Mutating a minibinder against glutathione peroxidase

The target is glutathione peroxidase: MTPFYQLTATRLRGQPLSMADYAGKVVLVVNTASHCGFTPQYAGLEALYKKYAAQGLVMLGFPCNQFGKQEPGGADEIEQTCHVNYGVSFPMFEKVDVNGPAAHPLFRYLKQALPGVLGGRIKWNFTKFLIGRDGTPLTRFAPFTTPEKMEASIVAALTR

The starting design is a helical minibinder of 87 residues: RKVTPENRAKLEAFLKELEESEDPALAIVKNIFKGLTADTLADAMFHMSPQEAEEIVGQIVRDELDKKVVLAELQKFLDIHESVQAQ

Here is the predicted structure of the unmutated complex.
Amino acid sequence: MTPFYQLTATRLRGQPLSMADYAGKVVLVVNTASHCGFTPQYAGLEALYKKYAAQGLVMLGFPCNQFGKQEPGGADEIEQTCHVNYGVSFPMFEKVDVNGPAAHPLFRYLKQALPGVLGGRIKWNFTKFLIGRDGTPLTRFAPFTTPEKMEASIVAALTR
Amino acid sequence: RKVTPENRAKLEAFLKELEESEDPALAIVKNIFKGLTADTLADAMFHMSPQEAEEIVGQIVRDELDKKVVLAELQKFLDIHESVQAQ
């Protein structure tokens, strides 16, 4: 059993849920912010989700205020940005830390599992982690990597 | 918004230099910018304040062993960002 499926996270307006609920799905985990130069990436992320959800893509957004203090607001403001302004329909979660001693266990695990070519520490908003259908972390994408540039990797993960 | 031909050329040169670099000190920087085009990077820069640009560079440099080499390279990124903001 992969450690990914032993982790839990709390929805923005809701209940804790287990990552095991996504077993068999390809999962993309993204730390987000409402007031970042990269916030327009929500549109491309939604497009990928709509295109591949029926084939098993799930996208999980985690608001984070650690980079530039660009997520200062609460759930209402986060939903205004993601749902209302960008049409996001994939799950959004409660605001988390991704670095430091209070980092959410999900991000601690993903950083440790994929320290690779981008270093261990998350560098900015809109860092992405791709997890395969068996819960194995596959790769990390830098903030500058647009949703469009991730498509080939997502398709490869979906077809494994 | 459109990047000027002058700023496009600066972005192309920056990306080409990174792609061709064999300096191990720049390995993480290469991977952060890998696969970007000048237009893609310009789009990111248009949405990025000067403070954001400086903070992103700081986050990249923070954990590097050869901070002087990495910062010297990323100063080119900051200079181009300033030029893009001013066009």

The site consists mostly of target loops. They present aromatic side chains (F38, W124 and F144), an aliphatic pair (V117 and L118) and positive charges (R121, K123 and K149). The binder meets them with helices 2 to 5 and the connecting loops. Each round mutates the parent sequence, meaning the best design so far, and is judged against it. All structures and binding outcomes here are computational estimates, and none has been measured.

Round 1 makes F33L in binder helix 2, and the variant is predicted to bind far worse. The binder's F33 rests against target F144, whereas with leucine the complex can no longer be modelled reliably. Leucine is still hydrophobic, so the size or flat face of the ring probably matters.

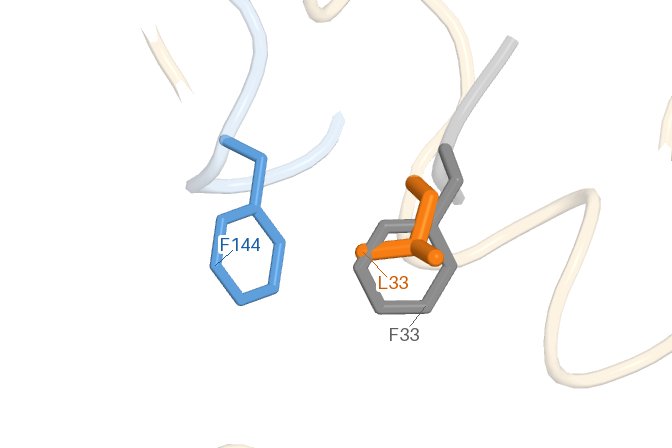
F33L overlaid on the parent's pose near target F144, with the old side chain gray, the new one orange and the target blue. Dashes in these pictures mark polar contacts in a single prediction; a bond that most other predictions lack is treated as absent in the text.

R62K, in helix 4, is predicted to be strongly deleterious in round 2. The binder's arginine lies against target R121 despite their like charges, and the lysine variant has no dependable placement. Arginines can stack their flat guanidinium groups, an arrangement that lysine may be unable to replace.

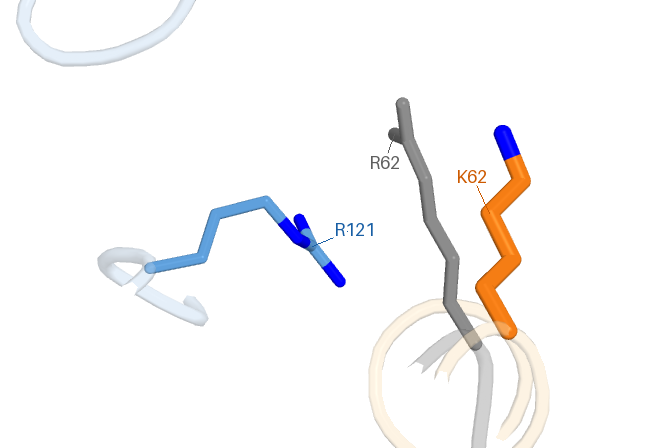
R62K overlaid on the parent's pose, beside target R121.

Round 3 introduces E52K, also in helix 4, which is predicted to destabilize the complex severely. The glutamate hydrogen bonds to the target's G37 backbone and Q70, and touches its W124. Lysine's side chain cannot accept hydrogen bonds, which may be why no clear binding mode emerges.

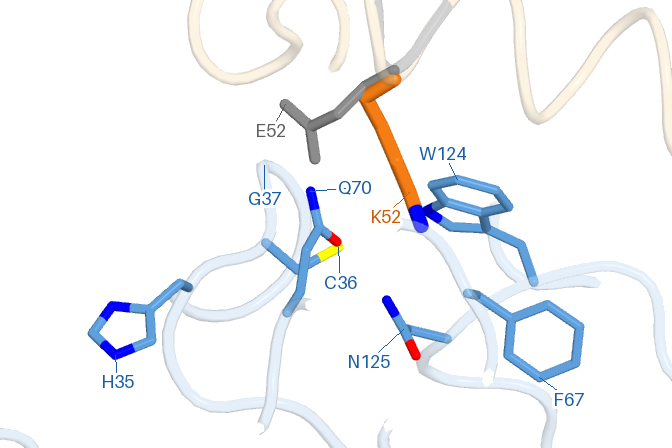
E52K on the parent's pose, among target residues including G37, Q70 and W124.

Round 4 tests G35E/D63W, which is expected to be a weaker binder. In the parent sequence, loop residue G35 grazes target K149, while D63 of helix 4 forms salt bridges with target R121 and K123. The variant's position is uncertain. Losing the salt bridges is a plausible cause, but this round cannot separate the two mutations.

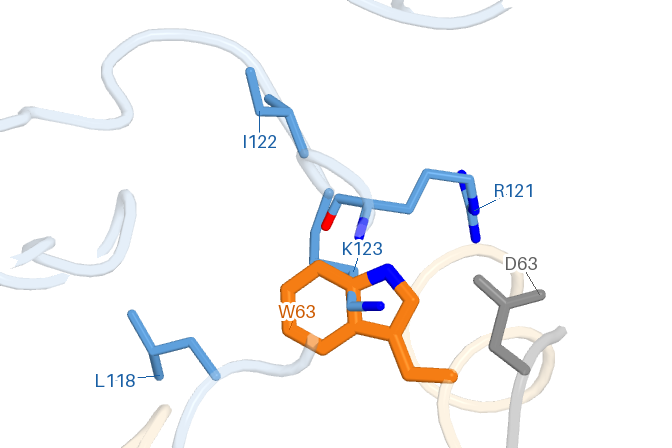
D63W laid onto the parent's pose, near target L118, R121 and K123.

In round 5, E55M is predicted to diminish binding sharply. This helix 4 glutamate leans on target W124. Methionine often sits well against aromatic rings, yet the variant finds no convincing fit, and the original contact does not explain why.

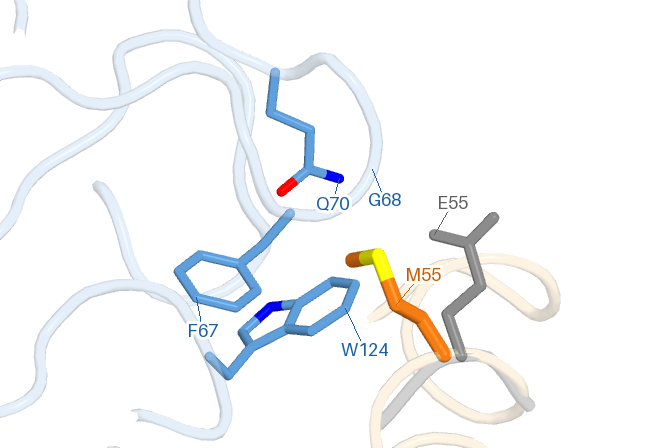
E55M on the parent's pose, with target F67, G68, Q70 and W124.

Round 6 makes D63E, and the design is predicted to bind much worse. Glutamate retains the charge that pairs with target R121 and K123, but the modelled complex becomes unreliable. Its extra methylene may displace the carboxylate, suggesting that these salt bridges depend on reach as well as charge.

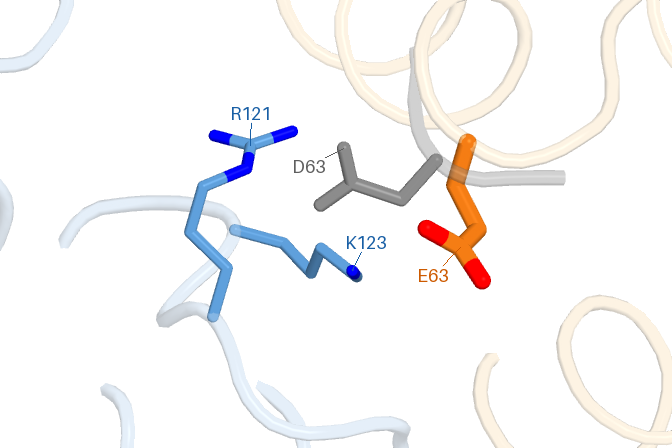
D63E superimposed on the parent's pose, beside target R121 and K123.

The round 7 pair, I56V/F77H, is predicted to be highly deleterious. Binder I56, in helix 4, contacts target W124 and F144, and binder F77 reaches the same F144 from helix 5. Valine is smaller and histidine more polar, so either could weaken this hydrophobic cluster. The variant yields no trustworthy structure to distinguish them.

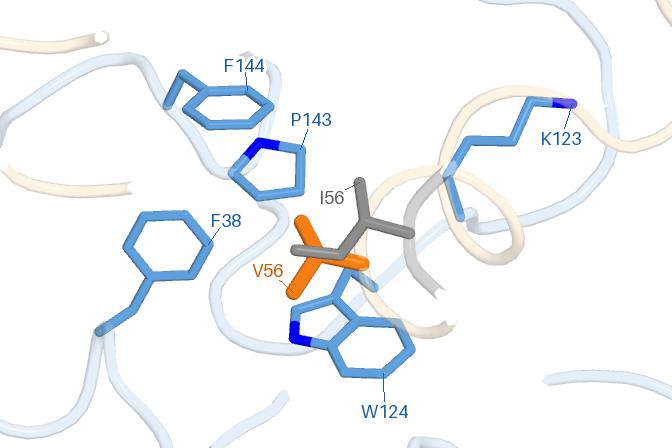
I56V on the parent's pose, with target residues including F38, W124 and F144.

Round 8 combines F33R/F77H, giving what is expected to be a far weaker binder. Both binder phenylalanines touch target F144, and without them the docking is unresolved. A charge and a polar ring probably suit this nonpolar surface poorly, although their separate costs are unknown.

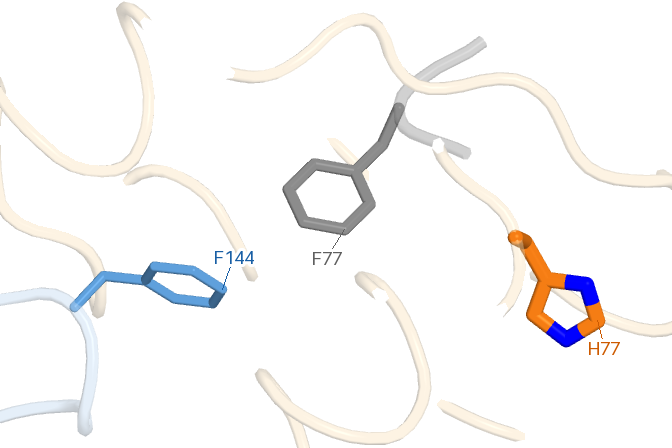
F77H overlaid on the parent's pose, next to target F144.

L36K, in round 9, is predicted to destabilize the complex greatly. The leucine reaches target F144 from the loop after binder helix 2, and the lysine variant cannot be placed with confidence. The likely difficulty is the cost of taking a charged amine out of water and into a hydrophobic cluster.

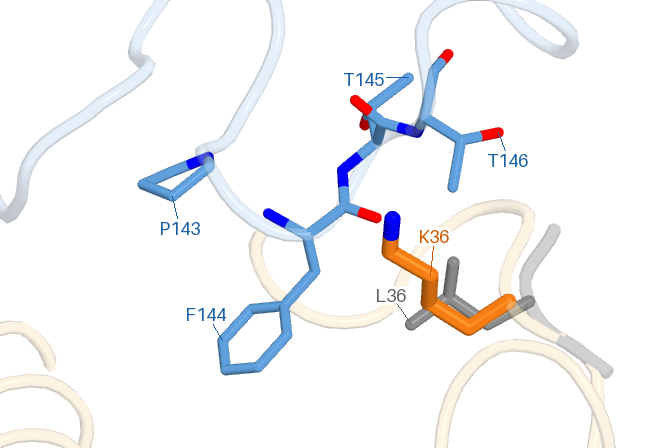
L36K on the parent's pose, alongside target P143, F144, T145 and T146.

Round 10 tests N31E/E64A, which is predicted to bind far better. In helix 2, binder N31 touches target V117 and hydrogen bonds to its backbone, while the glutamate keeps only the packing in this model. Binder loop position 64 makes no consistent target contact before or after. Elsewhere, binder I28 gains contact with target K123, binder T40 meets target T146, and binder E52 adds a hydrogen bond to target W124. The interface may settle more closely as a whole, but neither mutation can take sole credit. Both enter the parent sequence.

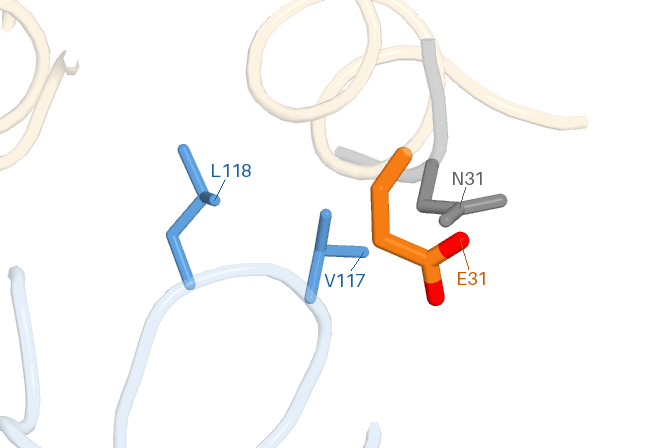
N31E beside target V117 and L118.

In round 11, H47R/L65E is predicted to diminish binding greatly. Binder H47, in helix 3, lies against target G37 and P40, and binder loop residue L65 meets target L118. The variant has no well-defined bound arrangement. Each mutation brings a charge to an uncharged patch, and either could be responsible.

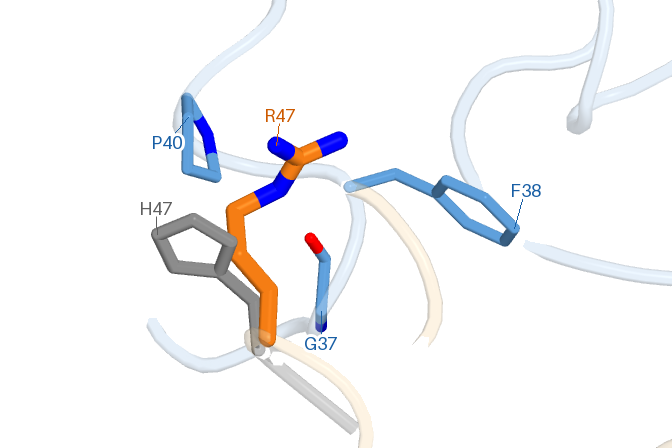
H47R laid onto the parent's pose, near target G37, F38 and P40.

Round 12 gives E55I/L65V, expected to be a weaker binder. The isoleucine still touches target W124, but the shorter valine loses leucine's contact with target L118. The binder also loses its T40 contact with target T146, along with the hydrogen bond from its E52 and the packing from its Q59 to target W124. The pair thus seems to loosen the interface beyond the mutated positions.

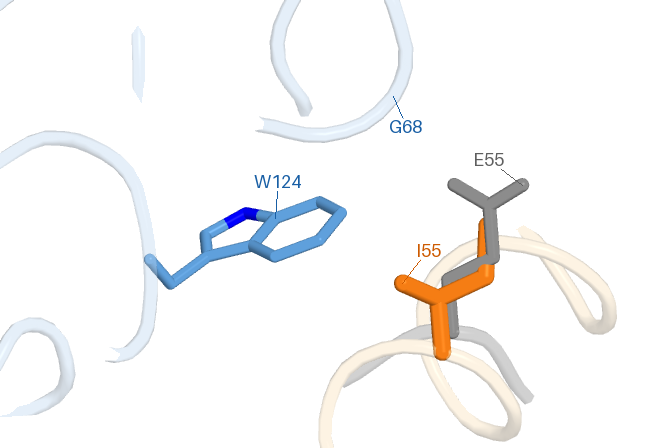
E55I with target G68 and W124.

Round 13 places I32Q in helix 2, a mutation predicted to be beneficial. Isoleucine sits against target F144, whereas glutamine only brushes target K123, A142, P143 and F144. A polar amide may suit this border between charged and nonpolar groups, though such light contacts do not clearly explain the gain. The parent sequence now includes Q32.

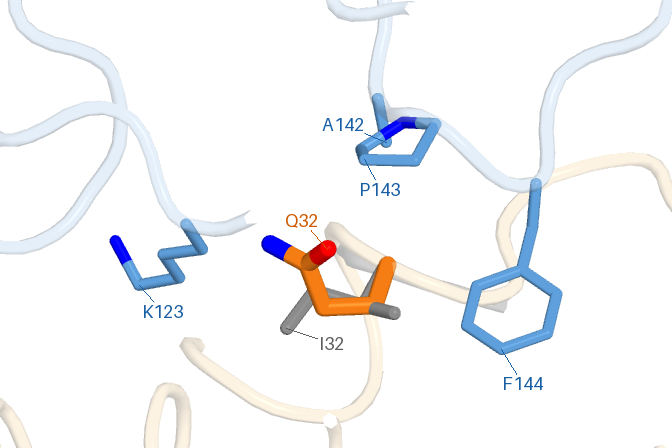
I32Q among target K123, A142, P143 and F144.

With E31Q in round 14, the design is predicted to bind much worse. In the current parent's model, binder E31 touches target G116 and V117 and hydrogen bonds to the latter's backbone. Glutamine does the same, although binder E52 loses its hydrogen bond to target Q70. Local contacts therefore offer no explanation. Since the two side chains are nearly the same size, the negative charge may be what counts, which would also fit round 10.

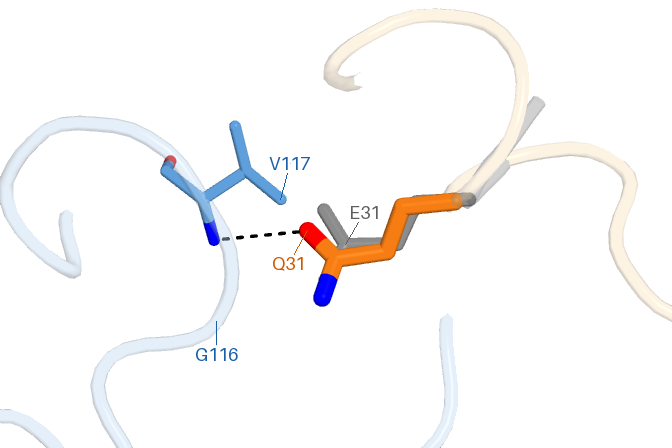
E31Q next to target G116 and V117.

Round 15 makes A44M in helix 3, which is predicted to be severely destabilizing. The alanine's methyl group rests on target F38, and with methionine no reliable complex is obtained. There is probably too little room here for a long side chain, even a hydrophobic one.

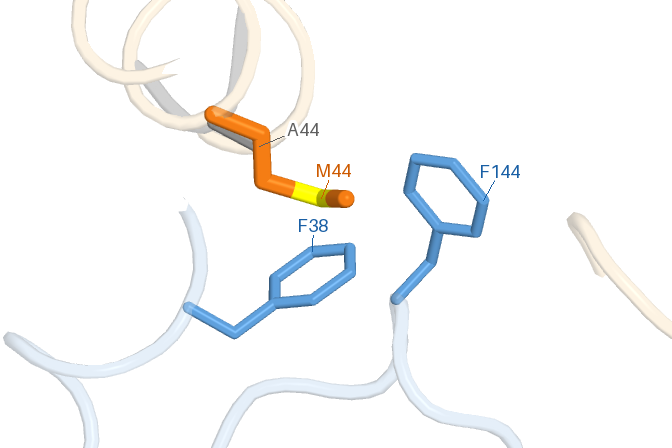
A44M on the parent's pose, near target F38 and F144.

Round 16 tests D63W alone, and it is predicted to be strongly deleterious. Tryptophan cannot form the aspartate's salt bridges with target R121 and K123, and the binder's placement becomes uncertain. Together with D63E, this suggests that the position needs a side chain both short and acidic.

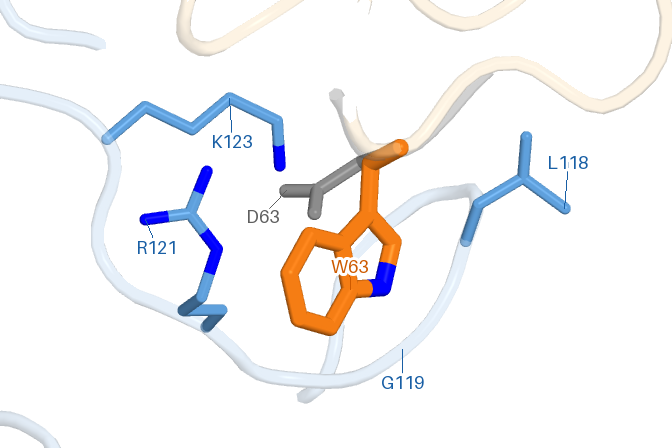
D63W overlaid on the parent's pose, with target L118, G119, R121 and K123.

I28W/G35Y, in round 17, is expected to make a much weaker binder. From helix 2, binder I28 contacts target V117, L118 and K123, while the backbone of binder G35 now hydrogen bonds to target K149. The variant's model is too uncertain to assign contacts. Tryptophan may crowd its neighbours, or tyrosine may disturb a loop shape that glycine permits.

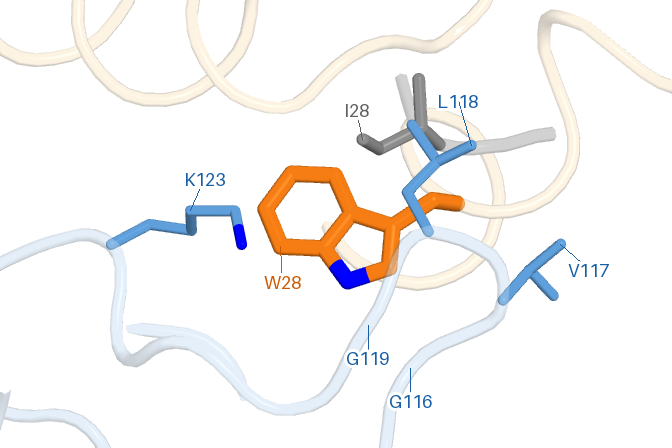
I28W with target residues including V117, L118 and K123.

Round 18 introduces T40E in helix 3, which is predicted to boost binding. Glutamate preserves the threonine's contact with target T146 and adds a salt bridge to target K149. Pairing a nearby charge without giving up the existing contact is the likely benefit, and the mutation is kept.

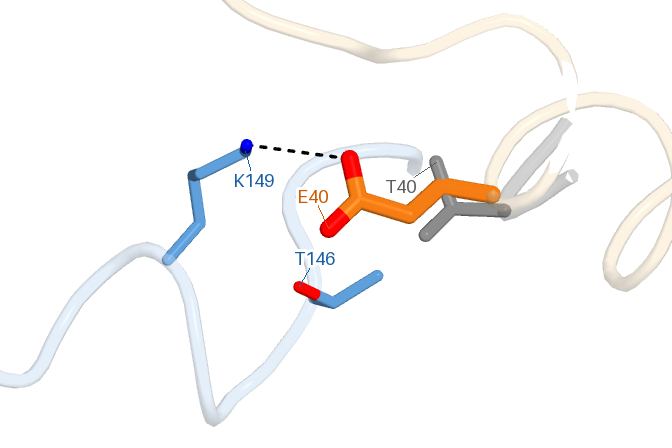
T40E beside target T146 and K149.

The best design overall carries N31E/I32Q/T40E/E64A and is predicted to bind far better than the start: RKVTPENRAKLEAFLKELEESEDPALAIVKEQFKGLTADELADAMFHMSPQEAEEIVGQIVRDALDKKVVLAELQKFLDIHESVQAQ

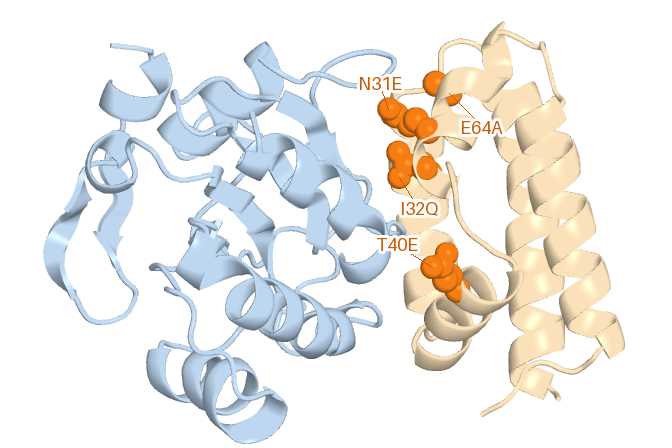
The final complex, with the target pale blue, the binder pale orange and side chains that differ from the start as orange spheres.

Against this target, the predictions favor a hydrophobic centre with closely fitted polar contacts around it. Binder F33, L36, L41, A44, M48, I56 and F77 surround target F144, with an aromatic ring preferred at binder position 33, a nonpolar side chain at 36 and a small one at 44. Binder I28 and L65 cover target L118, and binder H47 meets target G37 and P40, although these positions, like 56 and 77, are tested only in paired mutations.

Along binder helix 4, the predictions favor E52 for hydrogen bonds to target G37, Q70 and W124, and the short D63 for salt bridges to target R121 and K123. They also favor keeping binder E55 against target W124 and binder R62 against target R121. Elsewhere on the binder, they prefer glutamate at 31, glutamine at 32 and a glutamate at 40 that reaches target K149. The things to avoid are charge in the hydrophobic centre, bulk where a small residue fits, and the assumption that similar side chains are interchangeable: F33L, R62K, D63E and E31Q all look conservative, yet each is predicted to diminish binding greatly.